# Reshaping a nanobody interface on a cyanovirin-N domain protein

The target was a cyanovirin-N domain-containing protein from Aspergillus, possibly represented here by a single domain. Its binding site combined strands, loops and a little helix, presenting both hydrophobic and charged side chains to a 119-residue nanobody. All structures and outcomes were computed, so every effect on binding is a prediction rather than a measurement.

Target sequence: MKLHFALSLFTLAPIVWAADYLSTCSDCRLASSDPPNLSCACQTLDGSDRTTTINLNTCIINAGGILRQQRRGNFAGSCDSISYSANGDLKALCRNGVKDDSDNWITINLNDVLSNFDGNLGC

Starting nanobody: QVQLVESGGGLVQPGGSLRLSCAASGFTLSNYDLYWVRQAPGKGPEWLSHMDADGDTKKYTDSVKGRFTISRDNAKNTLYLQMNSLKPDDTAVYYCVAVEYDGPYIAYWGQGTQVTVSS

Structure prediction before any mutation:
């Protein structure tokens, strides 16, 4: 996978290179699901590790059944059954807004969303 | 509305110097933790320097320590990276990043400025 930019819209292509938390963070797990807090051990600039936690509602929106990065997107307000895999995949059952009572399993990979800011997870 | 714009990149010979600027609009830089990051072709991002919001703490990764200096001018709402003793390995796109320090760690990125160090 060579590039990280918005798929269907090539007219705006800021390169999303700064995420990549997996390269410097380890032992990541969901510390809670409500709110959806992710906790990792992340390297600082001076080479030590610190435990850091982020509320993923800060970073992700459910846009009609699609999970995307958006500041303060509050995706968990319309998703449940949230789970996390060590490869960075975040999976949730989300309302799609297009159909009544319709929920879909959606995945977003957090390596495209989260960065390590000197031992602090952020987006 | 919130925007960071880098400038000051260019072509320079080994041993030369450049000063990068990162001008902010739509927010006040002294309320943020500030970073410089670079990405060379075919490589992952390299986090170079961090200045905390109050400006008292400055950190550098080993590869630039002693050669690069992070600083901020609050009156101009601008972050700087002074780069001295440049080497070909410093060739990269350089980005400034502002991160909310109070509350969640939400980041704002500049567009990047190219620095090329070549004889």
């Amino acid at each position: 996978m060579k590039l990280h930019f918005a798929l269907s819209l090539f007219t705006l292509a800021p390169i999303v290179w700064a995420a990549d938390y997996l390269s410097t963070c380890s032992d990541c797990r969901l510390a809670s699901s409500d709110p959806p807090n992710l906790s990792c051990a992340c390297q600082t600039l001076d080479g030590s590790d610190r435990t850091t936690t982020i509320n993923l509602n800060t970073c992700i929106i459910n846009a009609g059944g699609i999970l995307r990065q958006q500041r303060r997107g509050n995706f968990a307000g319309s998703c449940d059954s949230i789970s996390y895999s060590a490869n960075g995949d975040l999976k949730a059952l989300c309302r799609n807004g297009v159909k009544d009572d319709s929920d879909n399993w959606i995945t977003i990979n957090l390596n495209d969303v989260l960065s390590n800011f000197d031992g602090n997870l952020g987006c | 509305q919130v925007q960071l714009v880098e400038s000051g990149g260019g072509l320079v010979q080994p041993g030369g110097s450049l000063r990068l600027s990162c001008a902010a609009s739509g927010f006040t830089l002294s309320n943020y933790d500030l970073y410089w990051v670079r990405q060379a072709p075919g490589k992952g991002p390299e986090w170079l320097s961090h200045m905390d919001a109050d400006g008292d703490t400055k950190k550098y990764t080993d590869s630039v320590k002693g050669r690069f200096t992070i600083s901020r001018d609050n009156a101009k709402n601008t972050l700087y990276l002074q780069m001295n003793s440049l080497k070909p390995d410093d060739t990269a796109v350089y980005y400034c990043v502002a991160v909310e320090y109070d509350g969640p760690y939400i980041a704002y990125w500049g567009q990047g400025t190219q620095v090329t160090v070549s004889s």

Residues are numbered sequentially along each chain, without an antibody numbering scheme. Each mutant was compared with the parent, the best design up to that point.

## 1. Tyr105 to Asn

In the nanobody's third complementarity-determining loop (CDR3), Tyr105 was changed to Asn. The tyrosine had rested against target Asn120 and formed a backbone-to-backbone hydrogen bond with target Cys123.

The mutant ranked worse, and the parent was kept. Asn retained the backbone bond and added a hydrogen bond to the backbone of target Leu121, but lost the Asn120 contact. A small amide probably could not make up for the ring's packing surface.

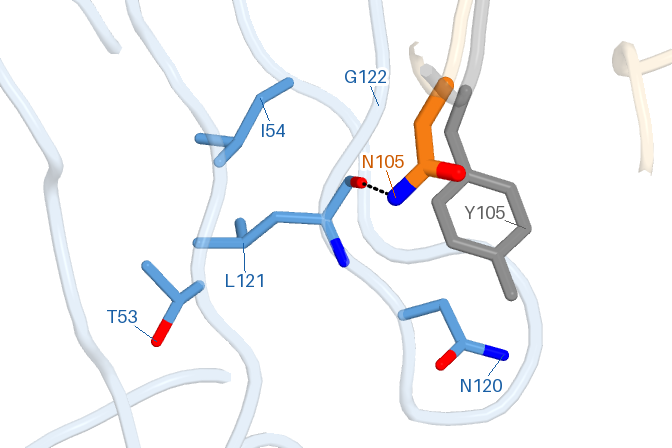
Tyr105 to Asn near target Ile54, Asn120 and Leu121, with the old side chain gray, the new one orange and target residues blue. Each close-up shows one of several predicted models, with close polar atoms joined by dashes; a bond that most other predictions lack is treated as absent in the text.

## 2. Val99 to Phe and Pro104 to Glu

Two CDR3 replacements came together: Val99, which touched target Phe117, became Phe, and Pro104, which touched target Thr58, became Glu.

The modelled interface improved, making this mutant the parent. Phe99 spanned target Phe117, Asn120 and Gly122. Glu104 formed a salt bridge with target Arg72, while binder Glu100 lost its own, and binder Tyr105 exchanged target Asn120 for Ile54. Broader packing and the new charge pairing may both have helped, but their contributions could not be separated.

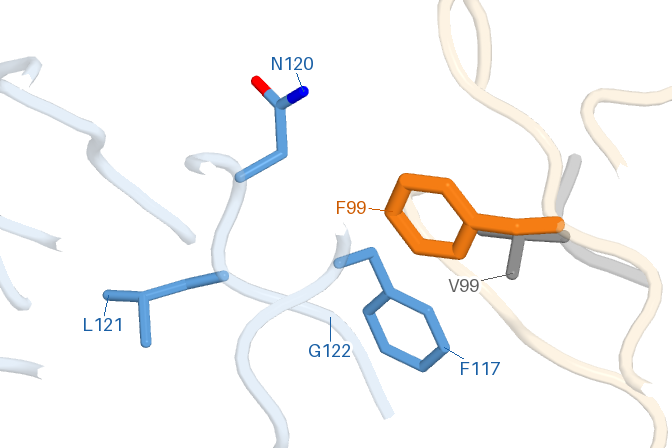
Val99 to Phe beside target Phe117, Asn120, Leu121 and Gly122.

## 3. Tyr105 to Phe

Binder Tyr105, now lying against target Ile54 and still backbone-bonded to target Cys123, was replaced by Phe.

The ranking hardly moved, so Tyr stayed. Phe preserved both contacts. Taken with the Asn mutant, this suggested that the ring mattered more than its hydroxyl.

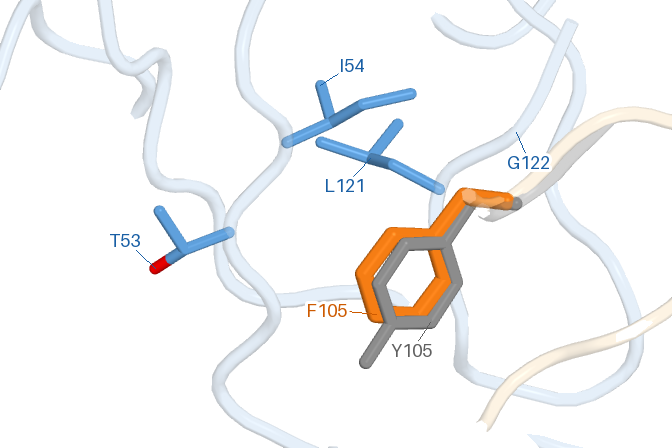
Tyr105 to Phe among target Thr53, Ile54, Leu121 and Gly122.

## 4. Ile106 to Leu

Ile106 in CDR3, which nestled against target Thr58, Arg71 and Arg72, was changed to its isomer Leu.

This mutant ranked better and became the parent. Leu kept all three neighbours and also reached target Cys123, while binder Tyr108 gained a hydrogen bond to target Arg71. Moving the branch one carbon farther from the backbone probably gave a closer fit at the same volume.

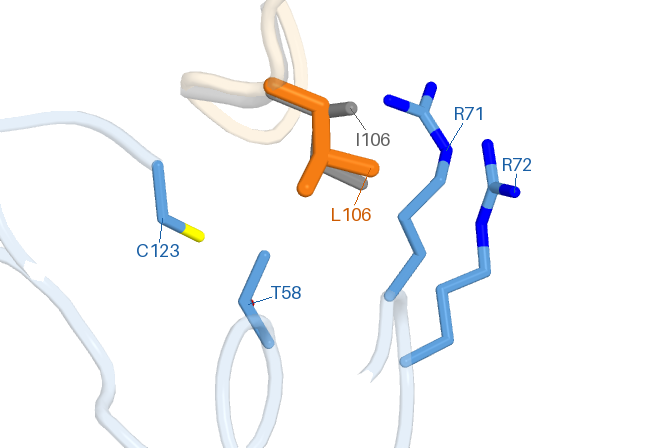
Ile106 to Leu beside target Thr58, Arg71, Arg72 and Cys123.

## 5. His50 to Tyr and Phe99 to Trp

His50 in CDR2 became Tyr, and Phe99 in CDR3 became Trp. The histidine had touched and hydrogen-bonded to target Asp118; the phenylalanine had covered target Phe117, Asn120 and Gly122.

The modelled interface deteriorated sharply, and neither replacement was kept. Tyr50 only grazed target Leu45 and Asp118, without the hydrogen bond, whereas Trp99 held the same partners as Phe. The lost bond was a plausible cause, although the bulkier Trp could also have contributed.

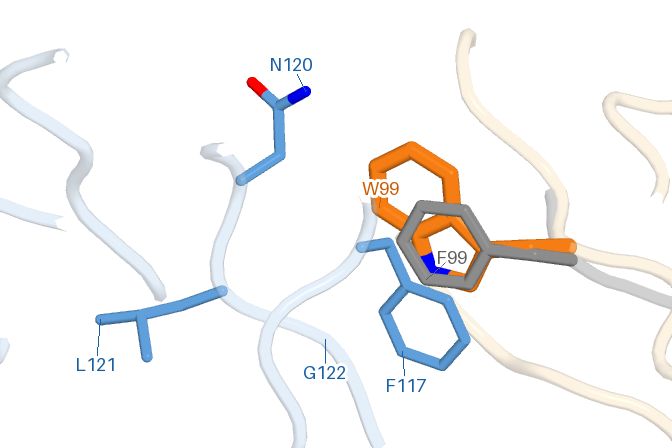
Phe99 to Trp near target Phe117, Asn120, Leu121 and Gly122.

## 6. Tyr101 to Ser

Tyr101 in CDR3, whose ring leaned on target Asn120, was shortened to Ser.

The mutant ranked better and was carried forward as the parent. Ser scarcely reached Asn120, and binder Tyr35 gained a contact with target Asp118. These changes did not clearly explain the improvement; removing the ring may have relieved crowding.

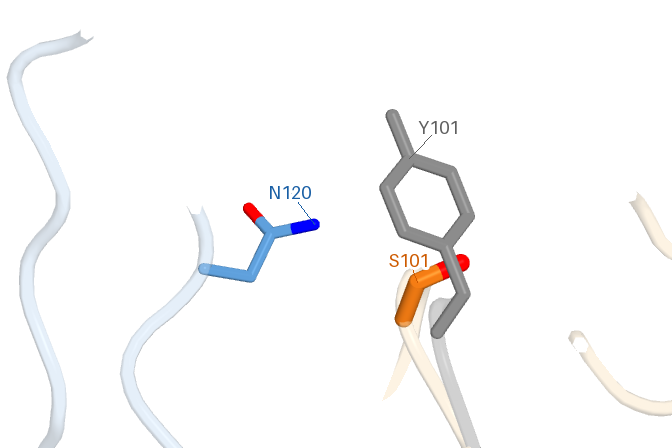
Tyr101 to Ser next to target Asn120.

## 7. Tyr35 to Met and Phe99 to Trp

Tyr35 in CDR1 was changed to Met, together with Phe99 to Trp in CDR3. Tyr35 had contacted target Phe117 and Asp118 and hydrogen-bonded to the Phe117 backbone, while Phe99 had lain across target Phe117, Asn120 and Gly122.

The pair ranked worse and was dropped. Met35 still touched Phe117 but lost the hydrogen bond and the Asp118 contact, and Trp99 no longer reached Gly122. Either replacement could have been responsible, since neither was tested alone.

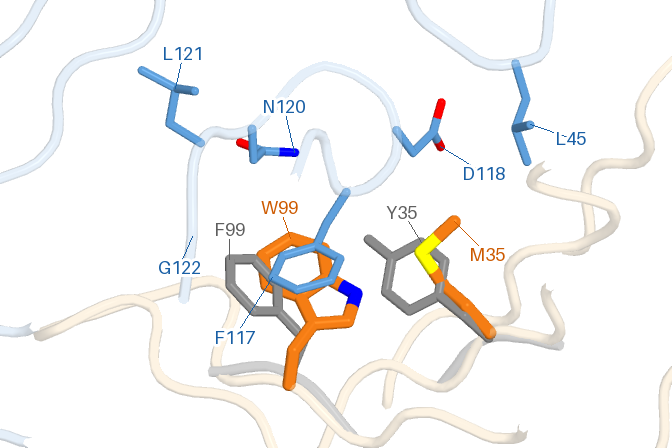
Tyr35 to Met and Phe99 to Trp around target Phe117, Asp118, Asn120 and Gly122.

## 8. Ser101 to Glu

Binder Ser101, which only brushed target Asn120, was lengthened to Glu.

The modelled interface was about as good as before, and Ser remained. Glu formed a hydrogen bond to Asn120, but that may have merely offset the cost of taking a carboxylate partly out of water.

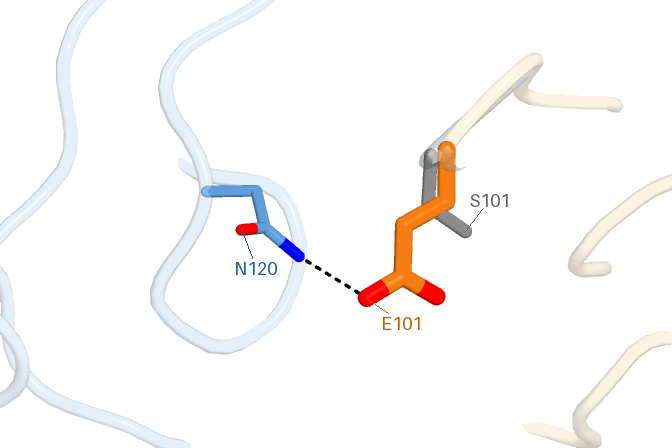
Ser101 to Glu alongside target Asn120.

## 9. Leu106 to Glu

Glu was put in place of binder Leu106, which had fitted among target Thr58, Arg71, Arg72 and Cys123.

This mutant ranked far worse, leaving the parent unchanged. Glu106 formed salt bridges with both arginines but lost Thr58 and Cys123, and binder Glu104 lost its hold on Arg72. The new charge apparently competed with an existing one while giving up hydrophobic packing. Arginine has a hydrocarbon stem as well as a charged tip, so a nonpolar neighbour can suit it.

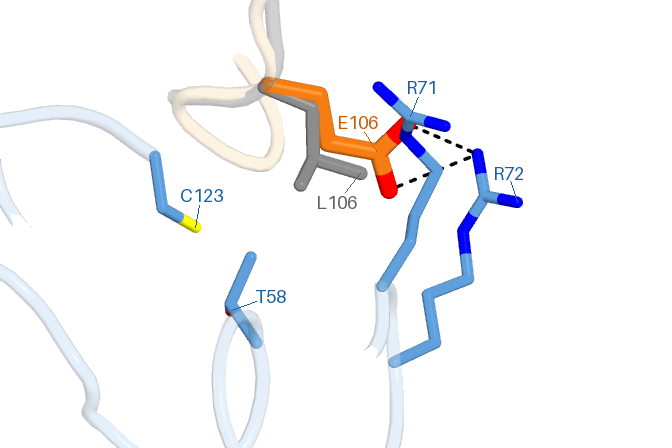
Leu106 to Glu among target Thr58, Arg71, Arg72 and Cys123.

## 10. Ala107 to Ser

Ala107 in CDR3 was replaced by Ser. The alanine had touched target Phe117 and made a backbone hydrogen bond to target Arg71.

There was no appreciable change in rank, so Ala was retained. Ser kept both interactions and added a hydrogen bond to the backbone of target Cys123. That bond probably did little more than replace one with water.

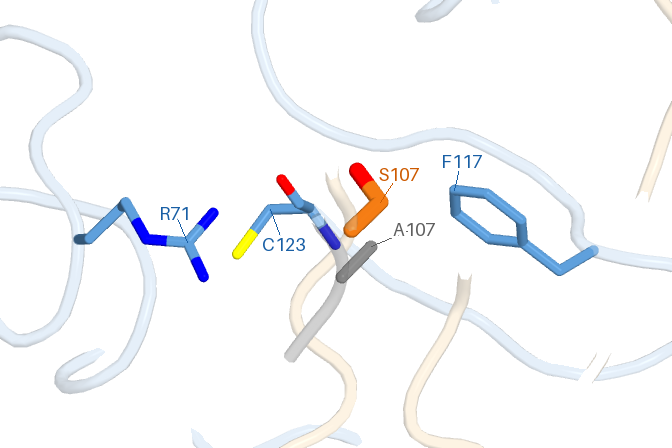
Ala107 to Ser near target Arg71, Phe117 and Cys123.

## 11. Ala107 to Trp

The same binder alanine, with its Phe117 contact and backbone bond to Arg71 on the target, was changed to Trp.

Mutant and parent ranked about equally, and the parent stood. The nanobody, however, adopted a different pose. Trp107 touched target Ile54, Thr58, Phe117, Asn120, Leu121 and Gly122, with backbone-mediated hydrogen bonds to Thr58, Arg72 and Leu121. The large ring seemed to require another arrangement, so the result did not show that it fitted the original one.

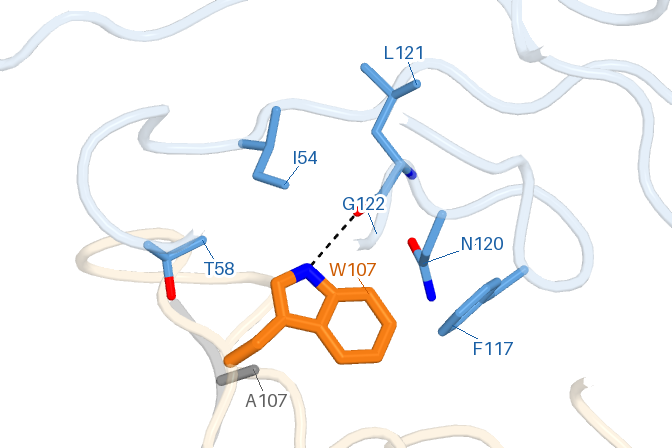
Ala107 to Trp, with the old binder overlaid on the new pose, near target Ile54, Thr58, Phe117 and Leu121.

## 12. Val97 to Thr

At the base of CDR3, Val97, which abutted target Phe117, became Thr.

The modelled interface was essentially unchanged, and Val was kept. Thr maintained the contact, probably because it has nearly the same branched shape.

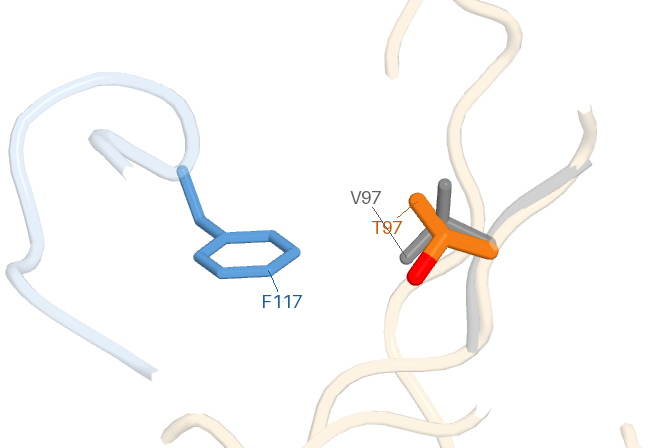
Val97 to Thr beside target Phe117, with the old binder overlaid on the new pose.

## 13. Leu106 to Arg and Tyr108 to Thr

In CDR3, Leu106 became Arg and Tyr108 became Thr. The leucine had contacted target Thr58, Arg71, Arg72 and Cys123, and the tyrosine had both touched and hydrogen-bonded to Arg71.

The modelled interface deteriorated greatly, and both replacements were discarded. Arg106 touched only target Arg71, bringing like charges together, while Thr108 made no lasting contact. Binder Ala107 also lost its backbone bond to Arg71. Repulsion and lost packing were both likely costs, though their shares were unresolved.

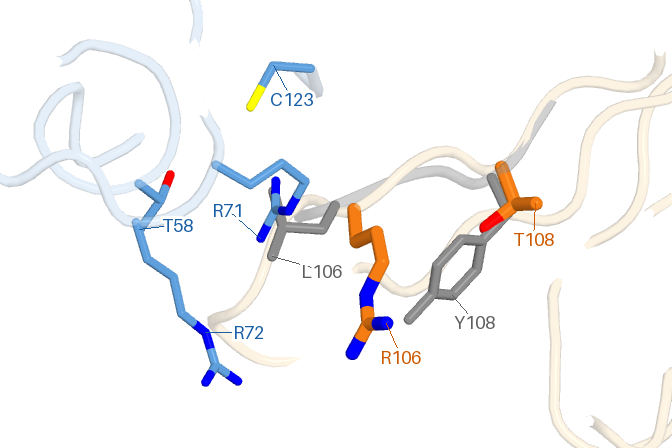
Leu106 to Arg and Tyr108 to Thr near target Thr58, Arg71, Arg72 and Cys123.

## 14. Val97 to Met

Binder Val97, in contact with target Phe117, was replaced by Met.

The mutant ranked much worse, so Val stayed. Met still touched Phe117, but the pose shifted. Binder Tyr35 lost its hydrogen bond to the Phe117 backbone, and framework residues Pro45 and Trp47 lost target Asp20 and Ser115, respectively. Since Thr had been tolerated, the extra length probably pushed the partners out of register.

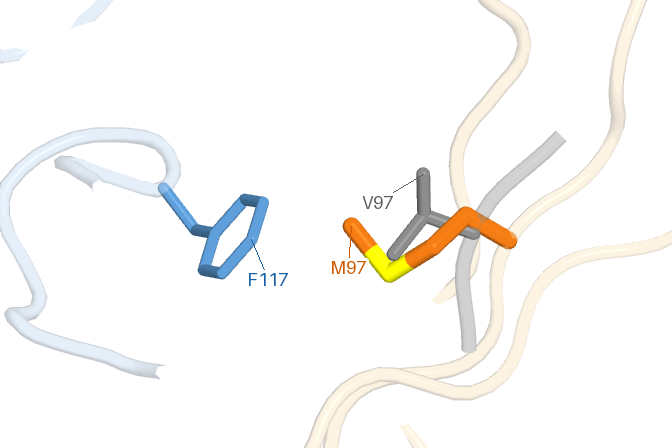
Val97 to Met next to target Phe117.

## 15. Lys59 to Asn

Lys59 in CDR2 was changed to Asn. The lysine had lain against target Leu45 and formed salt bridges with target Asp46 and Asp118.

The modelled interface deteriorated, and Lys was retained. Asn kept only the Leu45 contact, and binder His50 lost its packing against target Asp118. A short, neutral side chain presumably could not complement this acidic patch.

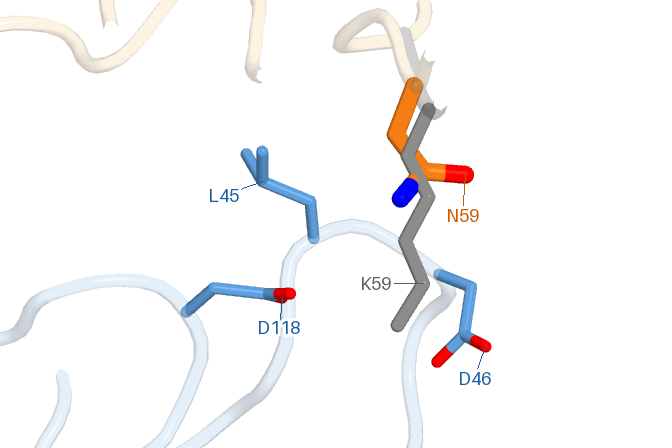
Lys59 to Asn near target Leu45, Asp46 and Asp118.

## What this target wants from a binder

The best design was mutant 6, which carried Val99 to Phe, Tyr101 to Ser, Pro104 to Glu and Ile106 to Leu. It ranked far better than the starting nanobody, and its interface was predicted with confidence.

Final nanobody: QVQLVESGGGLVQPGGSLRLSCAASGFTLSNYDLYWVRQAPGKGPEWLSHMDADGDTKKYTDSVKGRFTISRDNAKNTLYLQMNSLKPDDTAVYYCVAFESDGEYLAYWGQGTQVTVSS

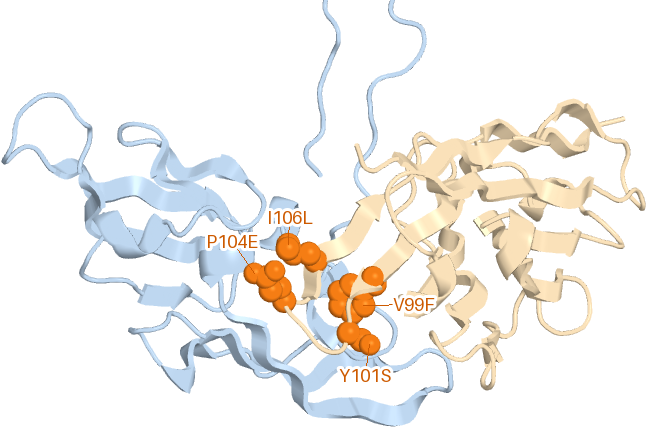
The final complex, with the target pale blue, the binder pale orange and side chains differing from the start as orange spheres.

The predictions favored close packing around target Phe117. The binder supplied Tyr35, with its hydrogen bond to the target backbone, Phe99, framework Trp47 and Trp109, and a short, branched residue at 97. An aromatic ring suited binder position 105, while Ser or Glu at 101 was preferable to Tyr.

On the charged patches, the predictions favored binder Lys59 facing target Asp46 and Asp118, with binder His50 hydrogen-bonded to the latter. Around target Arg71 and Arg72, the preferred binder combination was hydrophobic Leu106 flanked by Glu104 and Tyr108.

The models argued against lengthening binder residue 97, removing the ring at 105 or the charge at 59, and placing a charge at 106, although Arg there was tested only in a pair. Trp99 likewise appeared only in pairs, both of which ranked worse. Extra hydrogen bonds at 101 or 107 brought no predicted gain.